Interviewer: How does a small protein grip a site that combines exposed strand backbone, hydrophobic side chains and charged loops? That is the problem posed by the molybdate-binding domain of ModE.

The target sequence is: MKLSARNVLKGKVKRIVHGSVNSEIVVELPGGVEITSIITKNSAENMGLKEGSEVYAVIKSTSVILASD

The starting minibinder, 79 residues long, is: SSDDEEEVELTLEGVSEKQAKALLKLFPDLFTVSKDEDGEWSATFKMGASEEVVLIWKDDDGNLWILFSDDAKAYKISN

Predicted complex (target, then binder):
């Protein structure tokens, strides 16, 4: 059995961009890497997330694509 | 076999008993809970087969939030 604690990344909310239907959450991870998540406008209210908020991003290992030049 | 499966886990320490029970009720396939020797609860999130990215955080009031990227919905687990 293999257990991996990898792919759990502690990041900070860099910005939240509010659209008309959805809101976009940009999270900055270690090394300055950014990931973007989409939330519905209805879910954005009272979510308690703001610029600078600390979040954990959990990424499925089989969803990671490796590439090299 | 299940021994070859790769798991991604995150343990959330310091959750309330209310939060632990709510997580099991709402997401029985994604969370397990335990209570330590001092009576403190923890909840372990296991990435499900259909999820690709999940964001987890606590707000200033101590509520736990889970955002499943696939459905763009944040779930509040009240403290």
């Amino acid at each position: 059995m293999k257990l991996s604690a990898r792919n759990v990344l502690k990041g900070k909310v860099k910005r939240i961009v509010h659209g008309s239907v959805n809101s976009e959450i940009v999270v900055e991870l270690p090394g300055g890497v950014e990931i973007t998540s989409i939330i519905t406008k209805n879910s954005a209210e009272n979510m308690g997330l703001k610029e600078g908020s600390e979040v954990y991003a959990v990424i499925k290992s089989t969803s990671v694509i490796l590439a090299s030049d | 076999s299940s021994d070859d499966e790769e798991e991604v886990e995150l343990t959330l320490e310091g959750v309330s008993e209310k939060q632990a029970k709510a997580l099991l009720k709402l997401f029985p396939d994604l969370f397990t809970v335990s209570k330590d020797e001092d009576g403190e609860w923890s909840a372990t999130f296991k990435m499900g087969a259909s999820e690709e990215v999940v964001l987890i955080w606590k707000d200033d009031d101590g509520n736990l939030w889970i955002l499943f990227s696939d459905d763009a919905k944040a779930y509040k687990i009240s403290n």

Designer: Nothing here is measured: both the structures and the verdicts on their interfaces are computed. At the start, binder E52, V54 and I56 form backbone hydrogen bonds with target K60, V58 and Y56, while binder W57 and W65 lie against target M47. Each trial edits the best design so far, called the reference, and is compared with it.

Interviewer: The first trial changes binder M to V at position 47 and A to V at position 72. What happens?

Designer: The modelled interface deteriorates. In the reference, binder M47 rests on target V58, I59 and K60, while binder A72 touches target I38 and I39 and bonds to T40's backbone. The variant cannot be placed reliably, so its contacts offer no explanation.

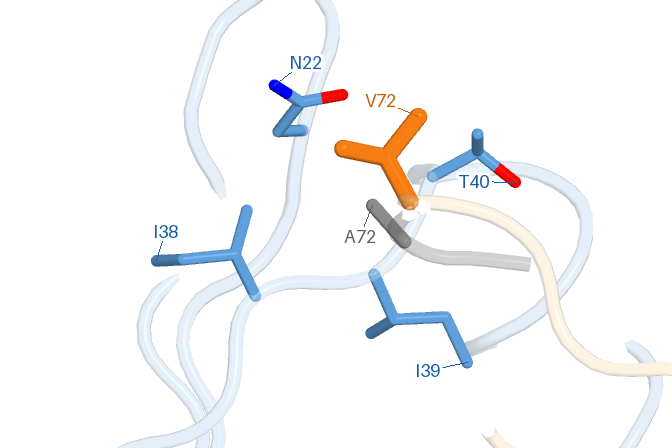
A to V at position 72 near target I38, I39 and T40, with the old side chain gray, the new one orange and target residues blue. Here and below, any dashes link polar atoms that lie close in one sampled model; a bond that most other predictions lack is treated as absent in the text.

Interviewer: What about E to F at position 13?

Designer: A predicted gain, and this becomes the reference. The glutamate has no consistent partner, whereas phenylalanine lies across target K2, L3 and S4 and forms a backbone hydrogen bond with K2. The ring plausibly helps hold the target's N-terminal strand alongside the binder's first strand.

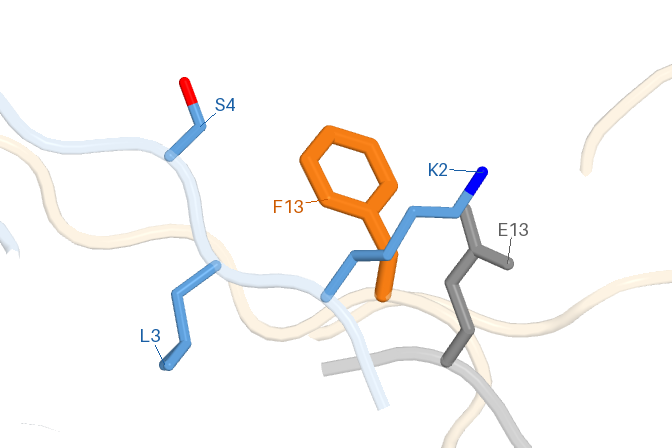
E to F at position 13, with target K2, L3 and S4.

Interviewer: And F to E at position 13, with D to Q at position 71?

Designer: That scores below the reference. Binder E13 only touches target K2, without the backbone bond, and loop position 71 gives up a faint contact with target T40. The missing ring is the likelier cause, though this trial does not separate the edits.

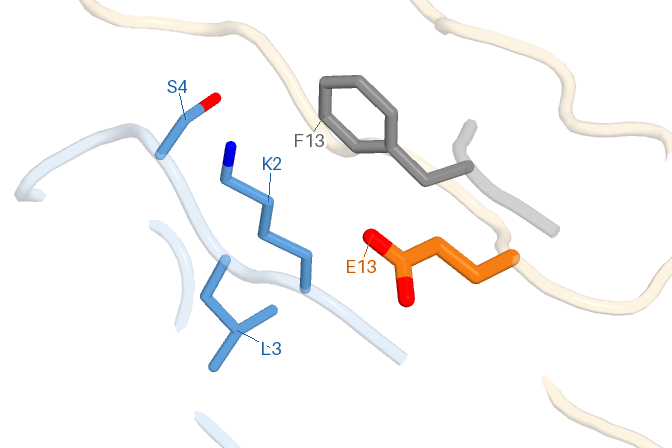
F to E at position 13, with target K2, L3 and S4.

Interviewer: How do V to E at position 8 and L to I at position 12 fare?

Designer: Predicted binding is stronger, and both are carried forward. Binder loop residue V8 touches target K60; glutamate keeps that contact, reaches target R6 and hydrogen-bonds to S61. Position 12 meets target L3 either way. An acid near two basic residues seems a good match, but the gain belongs to the pair.

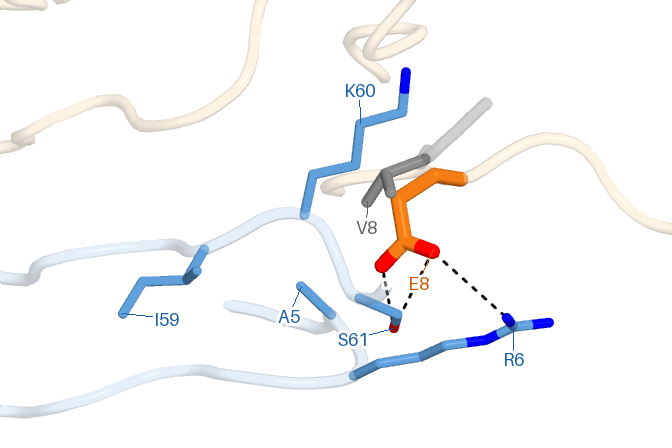
V to E at position 8, with target R6, K60 and S61.

Interviewer: Next is D to V at position 59, with L to M at position 64.

Designer: A large predicted loss. Binder D59 sits against target G48 and binder L64 against target M1, while their replacements merely graze target M47 and M1, respectively. Binder F13 also loses target L3. Looser packing at these strand positions may outweigh the contacts gained elsewhere.

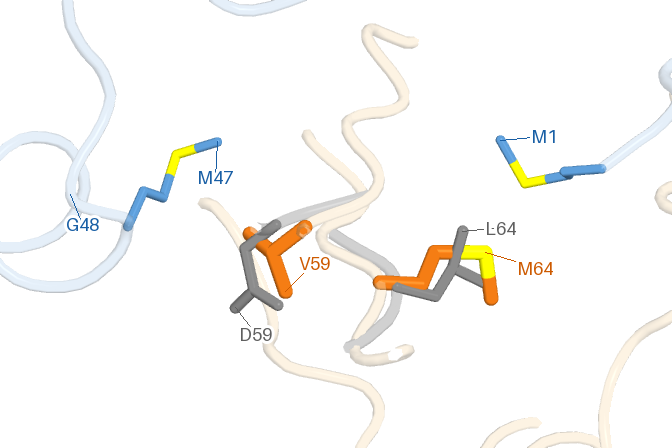
L to M at position 64 and D to V at position 59, with target M1, M47 and G48.

Interviewer: What does M to Y at position 47 do?

Designer: It scores about level with the reference, which stays. Tyrosine still leans on target K60, but the backbone bonds from binder positions 47 and 52 to K60 disappear, while binder L55 gains target I25. The loop appears to tolerate a ring without benefiting.

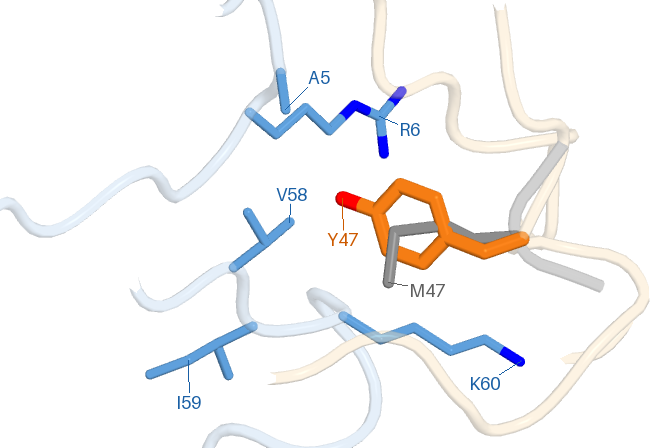
M to Y at position 47, with target V58, I59 and K60.

Interviewer: Take F to E at position 13 together with L to N at position 67.

Designer: The modelled interface deteriorates sharply. Binder E13 keeps the backbone bond to target K2 but loses L3 and S4. Binder N67 still touches target I39 and adds a hydrogen bond to S37. That bond may be poor compensation for putting a polar amide against a hydrophobic residue, although either edit could contribute.

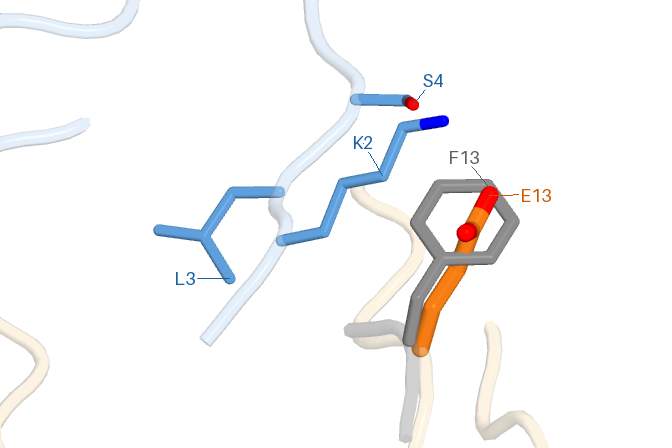
F to E at position 13, beside target K2, L3 and S4.

Interviewer: And W to L at position 57 alone?

Designer: Predicted binding is weaker. From this binder strand, leucine reaches the same target residues as tryptophan: M47, L49 and V55. Neighbouring binder K58 loses target M1. Presumably the smaller side chain covers the hydrophobic patch less fully.

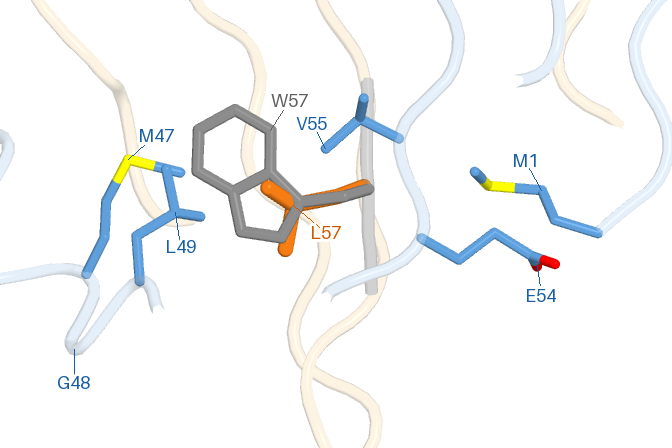
W to L at position 57, with target M47, L49 and V55.

Interviewer: What follows from M to E at position 47 and L to Y at position 64?

Designer: The pair scores far below the reference. Beforehand, binder M47 contacts target K60 and binder L64 contacts target M1. Afterwards, no dependable arrangement of the complex emerges, leaving the cause unresolved.

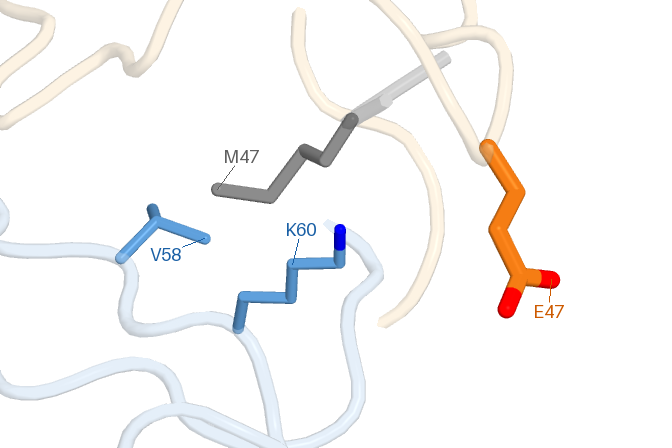
M to E at position 47, with the variant laid onto the reference pose near target V58 and K60.

Interviewer: How about F to E at position 13 with A to G at position 72?

Designer: Predicted binding is essentially unchanged, and the reference stays. Position 13 loses target L3 and S4, and position 72 loses target I38 and I39, but their backbone bonds to target K2 and T40 survive. Glycine may somehow offset the missing ring; the contacts do not show how.

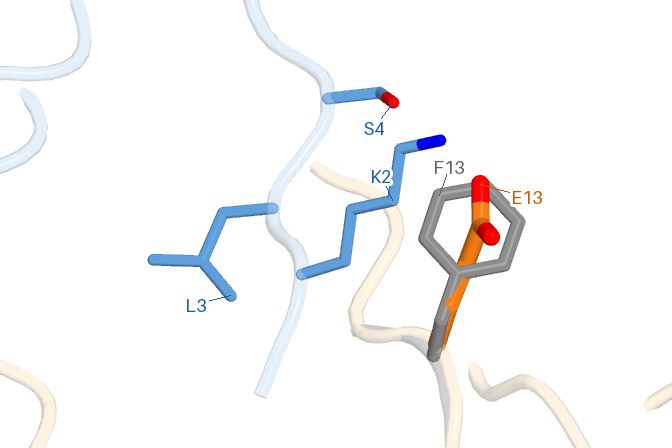
F to E at position 13, alongside target K2, L3 and S4.

Interviewer: Then comes G to W at position 48, with D to L at position 59.

Designer: Predicted binding is much weaker. Binder G48 makes a backbone hydrogen bond with target K60, which tryptophan only brushes, and binder E52 loses its bond there too. Binder position 59 loses target G48 and finds no lasting substitute. Bulk may distort the loop at 48, but neither edit is tested alone.

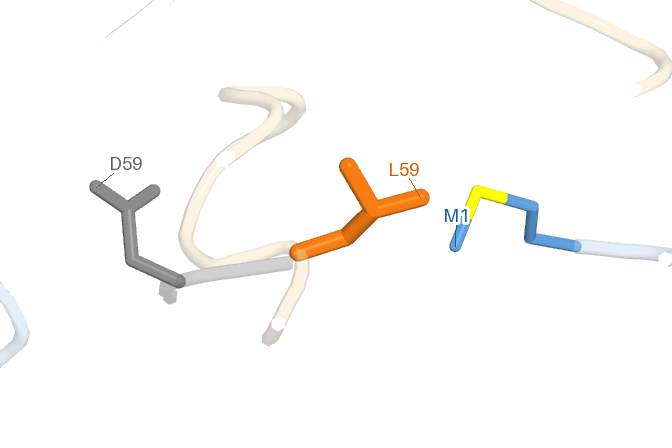
D to L at position 59 near target M1, with the old binder laid onto the new pose.

Interviewer: What of E to I at position 51 and L to W at position 67?

Designer: A predicted loss. Loop position 51 skims target K60 with either residue. Binder W67 keeps the leucine's contact with target I39, but binder A72 loses its own, suggesting that the large ring crowds it out.

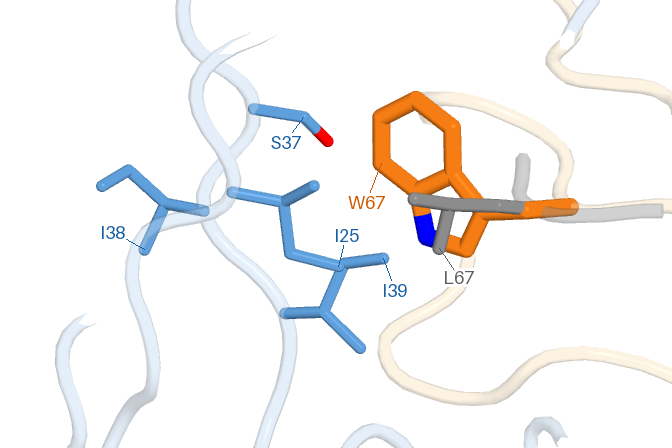
L to W at position 67, with target I25, S37, I38 and I39.

Interviewer: And W to E at position 57, plus A to H at position 72?

Designer: The modelled interface deteriorates greatly, and the binder's placement becomes uncertain. One edit puts a charge where tryptophan covers target M47, L49 and V55; the other adds bulk where alanine fits against target I38 and I39. Either could be disruptive.

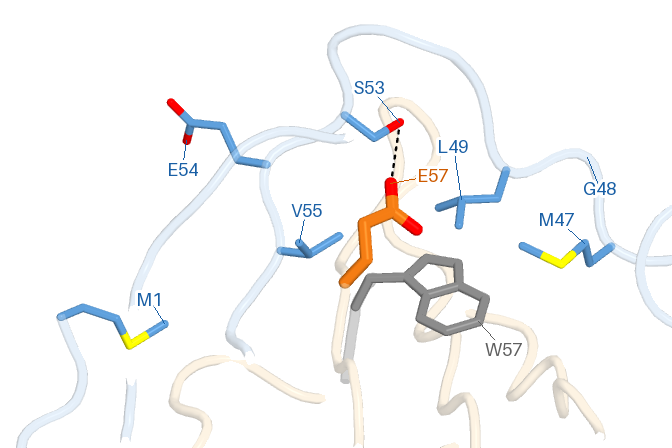
W to E at position 57, with target M47, L49 and V55.

Interviewer: Consider V to L at position 53 and W to F at position 65.

Designer: The modelled interface improves, giving a new reference. Binder position 53, in the strand paired with the target, shifts from target I59 to A57. Binder F65 keeps target M47 but loses N46. Leucine's longer reach may improve the fit, though the edits come together.

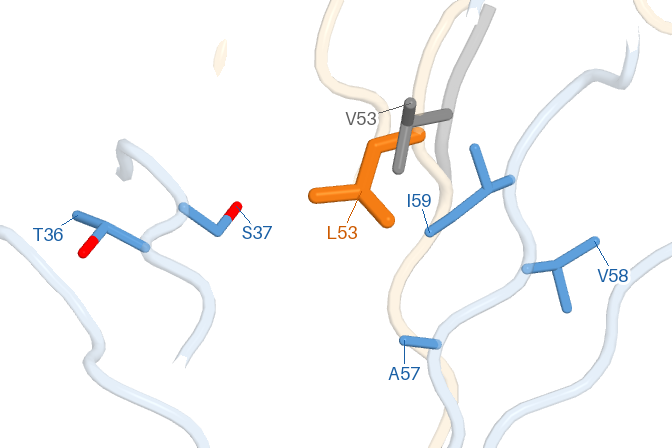
V to L at position 53, with target S37, A57 and I59.

Interviewer: What about E to I at position 51 with F to W at position 65?

Designer: It scores above the reference, and both edits are kept. Binder W65 regains target N46 while retaining M47, and binder L55 picks up target V55. Position 51 still only grazes target K60. The broader ring is a plausible explanation, but an indirect contribution from isoleucine remains possible.

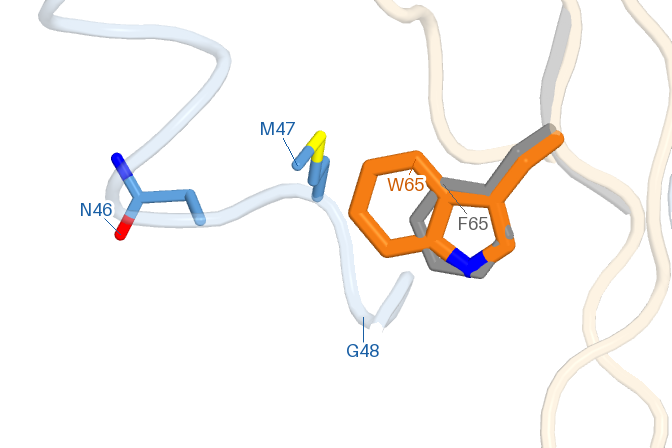
F to W at position 65, with target N46, M47 and G48.

Interviewer: And L to W at position 67 by itself?

Designer: The predicted loss is large. Tryptophan touches target I39, as leucine does, but binder A72 again loses that residue, and binder L55 loses target S37 and V55. With the edit isolated, crowding of its neighbours becomes a more convincing inference.

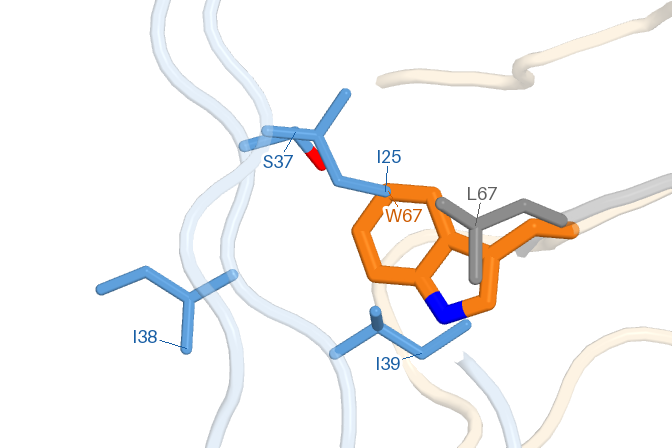
L to W at position 67, beside target I25, S37, I38 and I39.

Interviewer: How do F to E at position 13 and L to I at position 53 turn out?

Designer: They score far below the reference. Position 13 again loses target L3 and S4. Binder L53 nestles against target S37 and A57, whereas isoleucine scarcely reaches target V58, and adjacent binder E52 loses its backbone bond to target K60. Branching near the backbone, shared by valine and isoleucine, may fit poorly here, though its effect is not isolated.

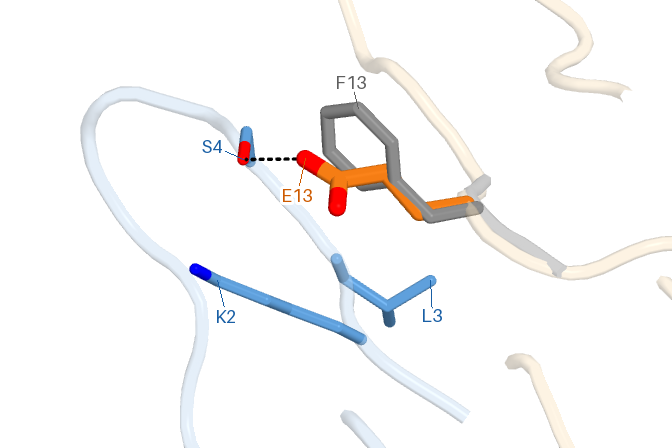
F to E at position 13, near target K2, L3 and S4.

Interviewer: Which design is best overall?

Designer: The one from the fifteenth trial, which scores far above the start and has a confidently predicted interface. It carries V to E at position 8, L to I at 12, E to F at 13, E to I at 51 and V to L at 53.

Its sequence is: SSDDEEEEELTIFGVSEKQAKALLKLFPDLFTVSKDEDGEWSATFKMGASIELVLIWKDDDGNLWILFSDDAKAYKISN

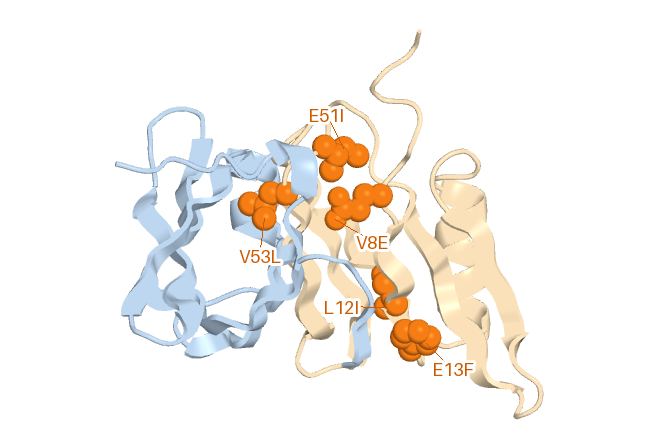
The final complex, with the target pale blue, the binder pale orange and side chains that differ from the start as orange spheres.

Interviewer: So what does this target want from a binder?

Designer: The predictions favor backbone pairing supported by well-sized hydrophobic side chains. Binder E52, V54 and I56 pair with target K60, V58 and Y56; binder T11 and F13 with target S4 and K2; and binder A72 with target T40.

Around those bonds, they favor phenylalanine at binder position 13, although one variant with glycine at 72 manages without it, tryptophan at 57 over target M47, L49 and V55, and leucine at 67 against target I39. Paired edits give more tentative support to leucine at 53, tryptophan at 65 and glutamate at 8 near target R6 and K60.

The clearest things to avoid are shrinking binder position 57 and enlarging 67. With less certainty, the predictions also disfavor polar replacements at those two positions, bulk at 48 or 72, and hydrophobic substitutes for binder D59.